Biochemist: The target is molybdenum cofactor guanylyltransferase from Desulfuromonadales: MKFGSAVILAGGKSRRMGFDKQFLQVKNHYLLCHHGEQLAALFDKIIVVSNTPELYRETPFVVVSDEIRDKGPLGGIHIGLKTAVSDYVYFLACDMPNINLDYIRYMRQCLESSPARACITRFGDWIEPFNAFYSRDLVAAIEDYLGAGHHSLFRFLKSLATHYVSEQQARHFSPDWRMFLNLNTREDFEKWRRQGPGLGFHAPSCAASR

The starting minibinder has 73 residues: MSPSEELVELIADEDVDPEELTARLARLYRELLEEAGTERGRNEIRQRIRRAADLDTEDSDLVEDVLDEVDAE

Co-folded model of the target and the binder:
Amino acid sequence: MKFGSAVILAGGKSRRMGFDKQFLQVKNHYLLCHHGEQLAALFDKIIVVSNTPELYRETPFVVVSDEIRDKGPLGGIHIGLKTAVSDYVYFLACDMPNINLDYIRYMRQCLESSPARACITRFGDWIEPFNAFYSRDLVAAIEDYLGAGHHSLFRFLKSLATHYVSEQQARHFSPDWRMFLNLNTREDFEKWRRQGPGLGFHAPSCAASR
Amino acid sequence: MSPSEELVELIADEDVDPEELTARLARLYRELLEEAGTERGRNEIRQRIRRAADLDTEDSDLVEDVLDEVDAE
């Protein structure tokens, strides 16, 4: 109940990649479905925020679309939190190919020992808003913020009582920062794919060959 | 406030007009490029600015134009 839900944000176009990132494939399986299989080790409910629910018809995912359209990533976070059943909800963008389960466990421990409204990683003066936990109690705050005409994710997050994980601490789990890598181009994807993503795919329901 | 922190605040500023965004972003970007000292560091700065713009501003095309213009110097 405290940490049982994860959300994969599958929306968003990549101008540099030229196609919808939720269609990225590894060994004839969608990358996003591979994410769901990995996250199932830690989460009871996997939610996908997507405008193409038919893509996930044969998956165990709960698929929802944005209720607050055209409001950027806060819209996706909002519907993900509304759909979740846990106090804290893990958020990942579909273009982040390297899931680190030990780091997710670590962030859970941080929130257990020092409750906050989010657990977010710093990189210098920057933050990593995905591969992060958000409290489900943020739904009303997001609604108020968007309803007042605002849309900035960074300003919204800056206003929260947040548990920040330092860059130094995060690098104990990912010295090369791979757990925050975003695939922005076909070259990025091909380079990442050649290095071997690690875990085998076992679930034929996510097969891309259709 | 560091230049990277100021840049994040600028990108998140919903009230800044495009002319002000252009001028301030160009200045901050040049400062960050000078501080980086390596091509790897400069590439990281570009990627972070582009990611922040994609997530947080309606003016992401303007941000791209500024980065390209400064890079061409």

Where does it sit?

Structural biologist: Binder helices 1 and 3 cover the target's aromatic W126 and F154, beside its H150–S152 loop, while helix 4 reaches target R15 and R16. All structures and binding effects here are computed and would need testing by experiment.

Biochemist: Binder E58 rests against target H151, and binder D61 forms a salt bridge with target R15. What do E58L and D61I do?

Structural biologist: The modelled interaction gets weaker, so the starting design remains the current lead. Neither hydrophobic replacement keeps a steady target contact. Those losses may explain it, though their shares can't be separated.

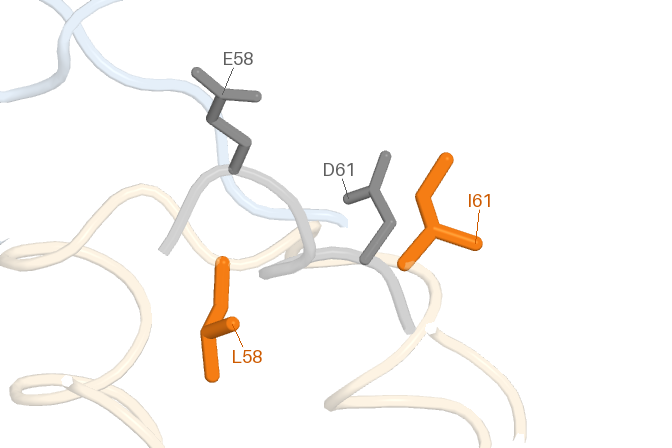
E58L and D61I, with the old binder overlaid on the new pose, old side chains gray and new orange; target residues, blue in other close-ups, are too distant to draw. In every panel, a dashed line is a polar contact in that particular model; the description keeps to bonds found in a majority of the models.

Biochemist: Binder D54, in helix 3, has no steady partner. What about D54E?

Structural biologist: Predicted binding is about the same, and the substitution isn't kept. The longer acid pairs with target K21 but approaches negative D95, and binder D61 loses its salt bridge, so the changes may cancel.

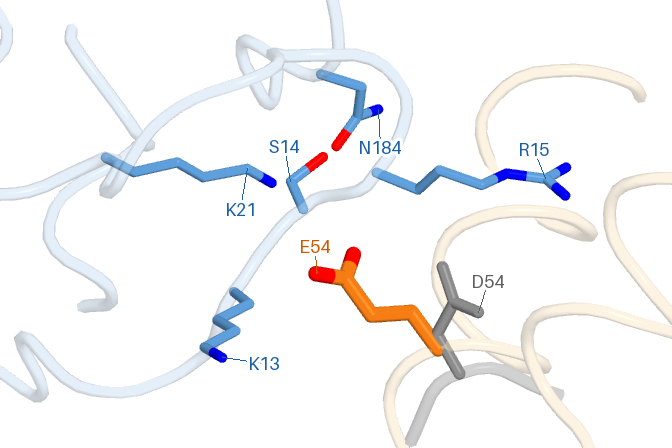
D54E with target K13, S14, R15, K21 and N184.

Biochemist: Binder E14 hydrogen-bonds to target H150 and the H151 and S152 backbone; binder D56 bonds to target S152 and the L153 and F154 backbone. And E14N with D56Q?

Structural biologist: That pair is predicted to weaken binding. Both hydrogen-bond networks disappear: the asparagine only grazes target H151, and the glutamine just leans on F154. Side-chain reach probably matters at one or both positions.

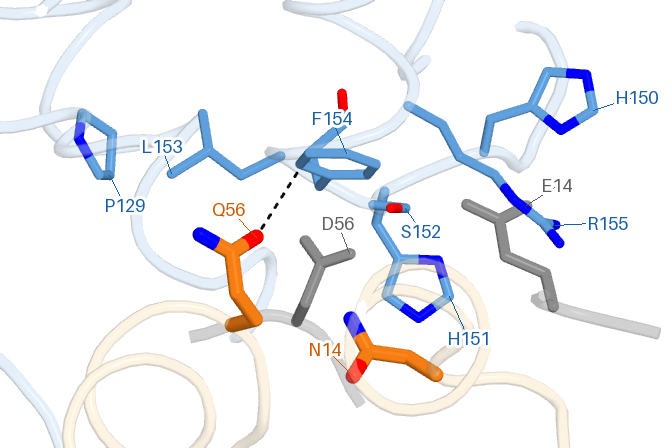
E14N and D56Q with target P129 and H150 through R155.

Biochemist: Binder S4, in helix 1, hydrogen-bonds to target D125. Suppose S4E accompanies D56S, at the position that grips target S152–F154?

Structural biologist: The modelled interface deteriorates sharply. The glutamate puts like charge beside target D125, and the new serine, apparently too short for the aspartate's bonds, merely brushes H151. Either could contribute.

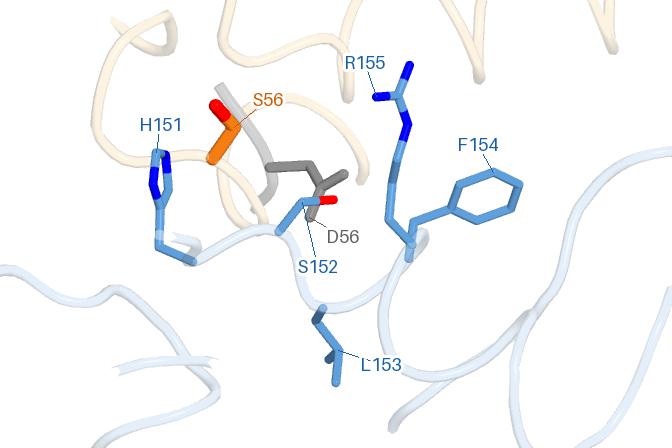
D56S with target H151 through R155.

Biochemist: What if S4I replaces that partner of target D125, and D13E alters a loop residue skimming target R155?

Structural biologist: This design is predicted to impair binding. Isoleucine touches target D125 without the hydrogen bond, the glutamate still skims R155, and binder E14 lets go of target S152. The missing polar contacts are a plausible cause.

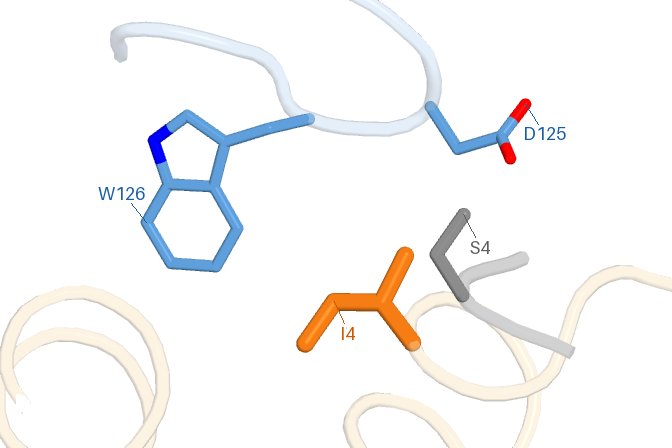
S4I with target D125 and W126.

Biochemist: How about E14T, at the contact with the target's H150–S152 loop, plus S60E, where serine has no steady partner?

Structural biologist: The modelled interaction weakens. Threonine hardly reaches target H151, and the new glutamate hardly reaches R15. As with E14N, a shorter residue seems unable to hold that loop, although neither substitution appears alone.

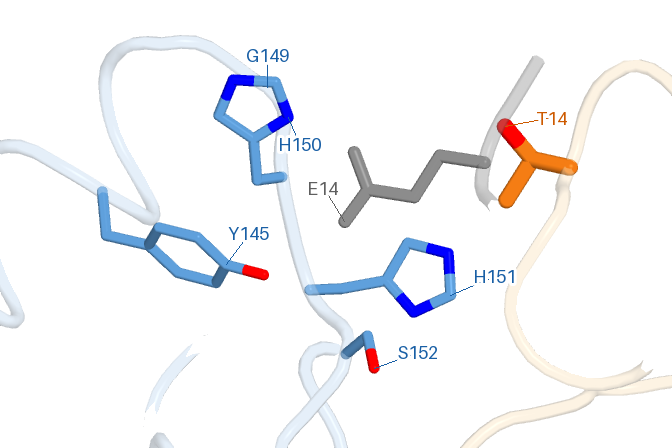
E14T with target Y145 and G149 through S152.

Biochemist: Binder I49, in helix 3, lightly touches target W126. What does I49F do?

Structural biologist: It is predicted to weaken binding greatly. Phenylalanine finds no steady target contact, the binder shifts, and its E9 loses a salt bridge to target K158. The bulky ring probably doesn't fit the original arrangement.

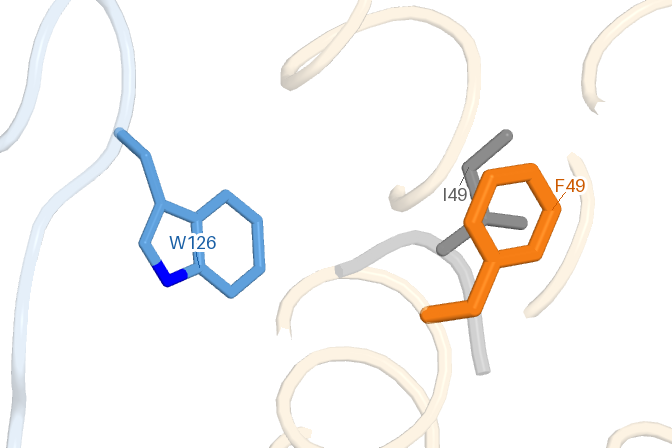
I49F with target W126.

Biochemist: Binder E44 just brushes target F123. And E44V?

Structural biologist: The modelled interface deteriorates. Valine does settle against target F123, while binder E14 loses its packing against target S152. These contacts don't clearly explain the decline.

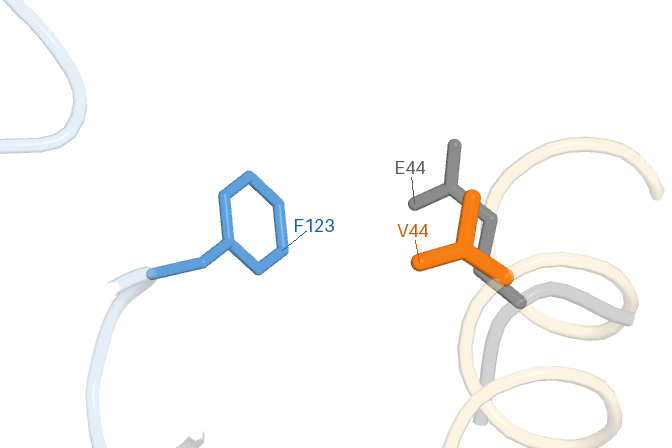
E44V with target F123.

Biochemist: What about S60M, at that helix 4 position without a partner?

Structural biologist: Predicted binding is essentially unchanged, and the current lead stays. Methionine makes no lasting contact either, suggesting this position contributes little.

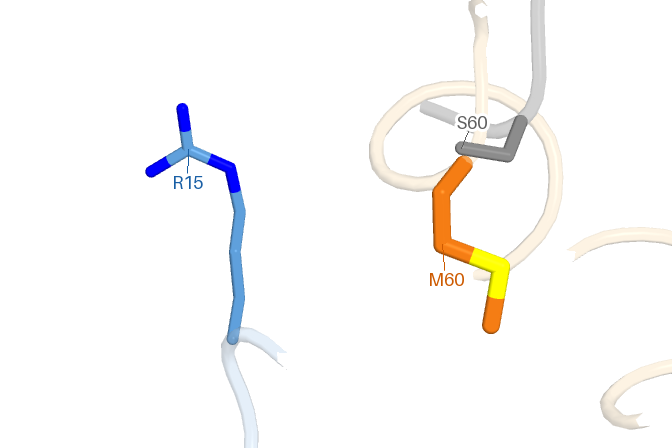
S60M with target R15.

Biochemist: Returning to the light contact with target W126, how does I49M fare?

Structural biologist: The modelled interaction gets weaker. Methionine packs more fully against target W126 and hydrogen bonds appear elsewhere, though binder R40 nears positive target R171, as with I49F. The contacts give no clear answer; compact, branched isoleucine may simply fit better.

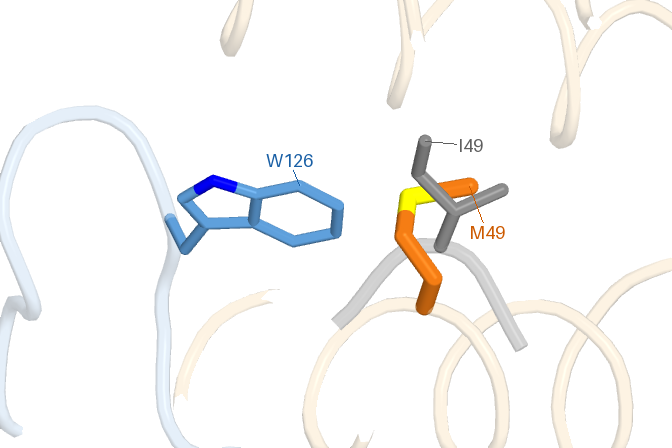
I49M with target W126.

Biochemist: Binder A12 touches target R155, while binder R48 lies against target F123 and W126 and pairs with E128. What follows from A12Y with R48Y?

Structural biologist: Together they are predicted to impair binding. Binder Y12 meets target F154, and binder Y48 meets target W126 and E128, but without the salt bridge or F123 contact. Losing those may matter, though Y12 could share responsibility.

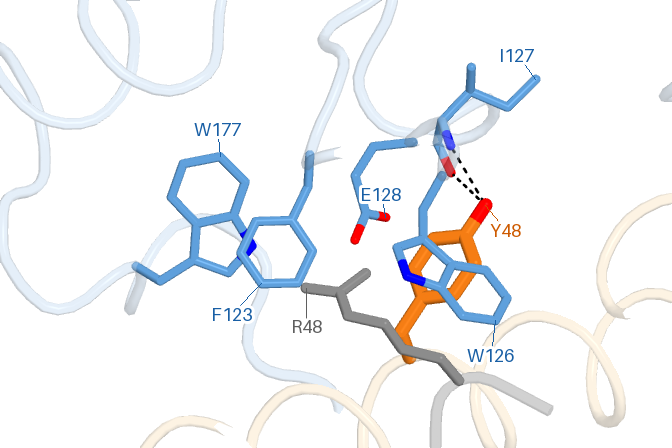
R48Y with target F123, W126, I127, E128 and W177.

Biochemist: And A12S alone, at that contact with target R155?

Structural biologist: The modelled interaction holds about level, so the starting design is still the current lead. Serine keeps the packing and adds a backbone hydrogen bond to target R155. Another small residue seems tolerated.

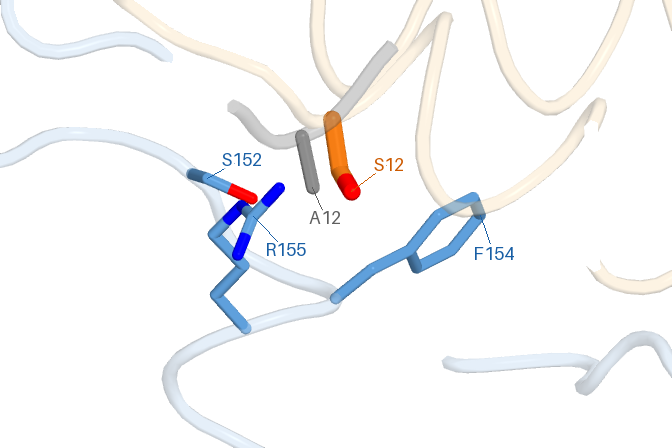
A12S with target S152, F154 and R155.

Biochemist: Binder A52 sits against target W126 and F154, and binder E58 against target H151. What about A52H with E58D?

Structural biologist: The modelled interface improves, and this design becomes the current lead. Histidine packs against target W126, while the aspartate only grazes H151. A ring might cover tryptophan better than a methyl group does, but the contacts show no obvious gain, and neither substitution can be credited alone.

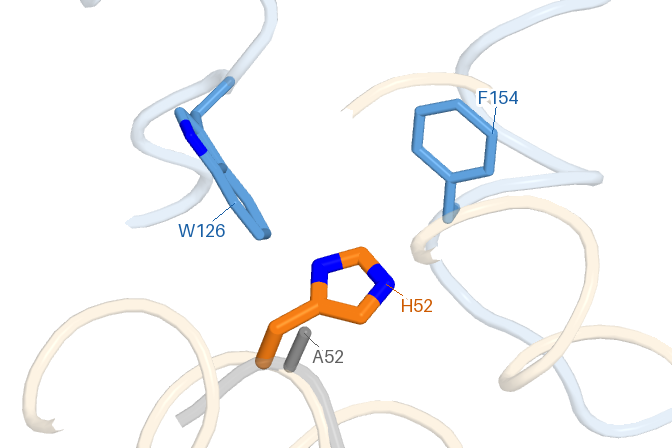
A52H with target W126 and F154.

Biochemist: In that design, binder L55 nestles against target P73, P129 and F130. What does L55Y do?

Structural biologist: Predicted binding hardly moves, so leucine stays. Tyrosine keeps target P129 and F130 and exchanges P73 packing for a hydrogen bond to N182, apparently an even trade.

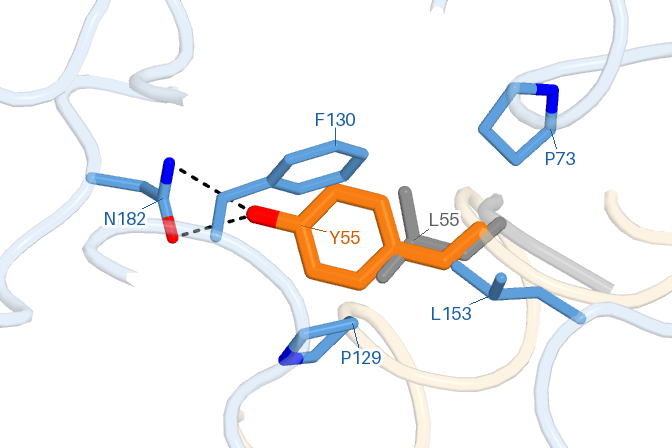
L55Y with target P73, P129, F130, L153 and N182.

Biochemist: And L55K, on the same nonpolar patch?

Structural biologist: The modelled interaction gets much weaker. Lysine pairs with target D95 but sits near positive K21 and abandons the patch. Binder R48 loses its salt bridge, and binder D56 its bond to target S152. Since tyrosine is tolerated, nonpolar packing is probably what this position needs.

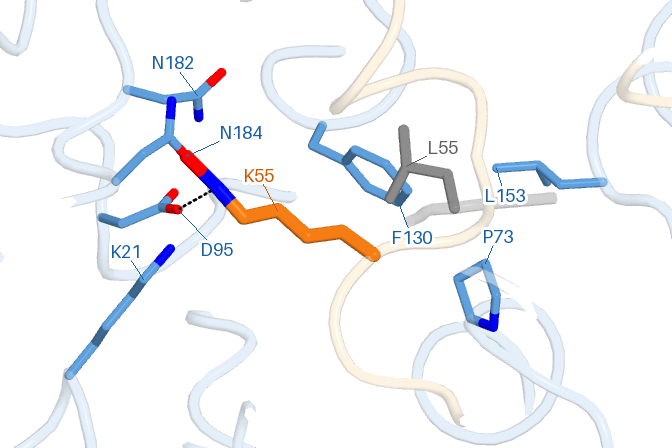
L55K with target K21, P73, D95, F130, L153, N182 and N184.

Biochemist: Binder D56 hydrogen-bonds to target S152 and the L153 and F154 backbone in the current lead. What about D56N?

Structural biologist: It is predicted to strengthen binding and joins the current lead. Asparagine preserves those bonds, and binder E9 gains packing against target F154. Unlike glutamine or serine, it matches aspartate's reach, and a neutral group may be cheaper to bury.

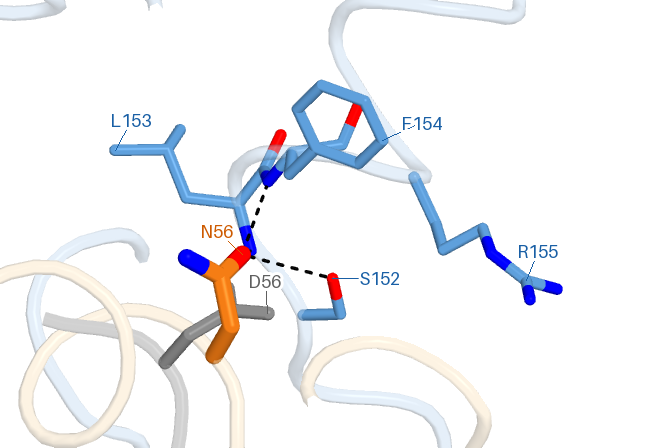
D56N with target S152, L153, F154 and R155.

Biochemist: Binder E5 touches target D125 despite their like charges, and binder D54 now pairs with target R16. What do E5R and D54E do?

Structural biologist: The modelled interaction stays much the same, and neither is kept. Arginine retains the packing and backbone hydrogen bond to target D125 but approaches positive K158. The glutamate loses the R16 pairing, and binder D61 loses target R15. Relief of one repulsion may be offset by these costs.

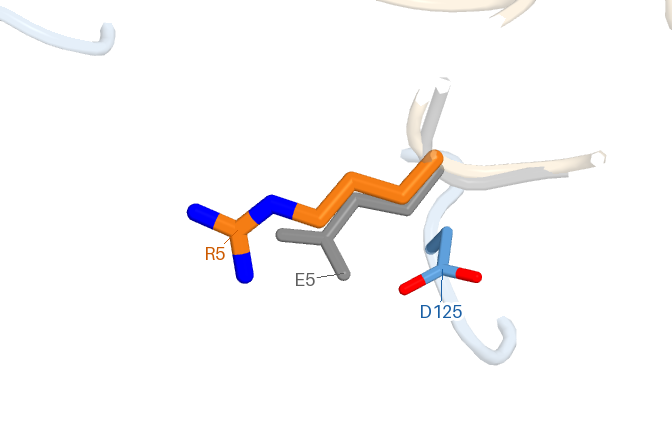
E5R with target D125.

Biochemist: Which design comes out best overall?

Structural biologist: The one carrying A52H, D56N and E58D, predicted to bind far more strongly than the start: MSPSEELVELIADEDVDPEELTARLARLYRELLEEAGTERGRNEIRQRIRRHADLNTDDSDLVEDVLDEVDAE

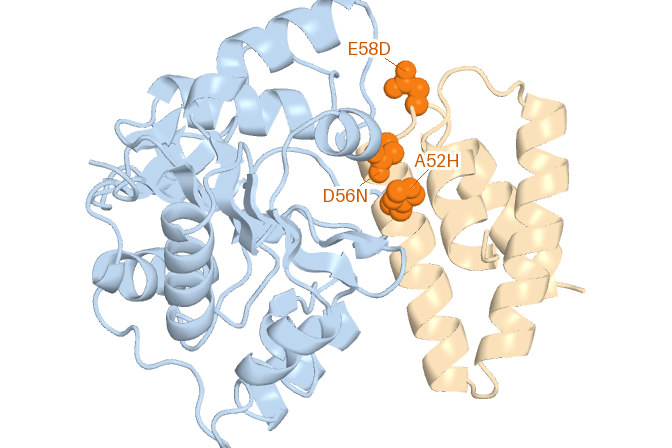
The final complex, with the target pale blue, the binder pale orange and the A52H, D56N and E58D side chains as orange spheres.

Biochemist: So what does this target want from a binder?

Structural biologist: The predictions favor nonpolar packing bordered by hydrogen bonds of well-matched reach. Binder V8, I49 and H52 cover the target's W126 and F154 patch, with isoleucine preferred at 49 and histidine supported only alongside D58. Binder position 55 suits leucine or tyrosine against target P129 and F130, and position 56 suits asparagine against target S152–F154.

Paired substitutions suggest, less firmly, keeping binder E14 for the target's H150–S152 loop, binder S4 for target D125 and binder R48 for target E128. The predictions disfavor lysine at binder position 55, phenylalanine or methionine at 49, valine at 44, and probably shortening 14 or changing length at 56. An added contact does not by itself mean stronger predicted binding.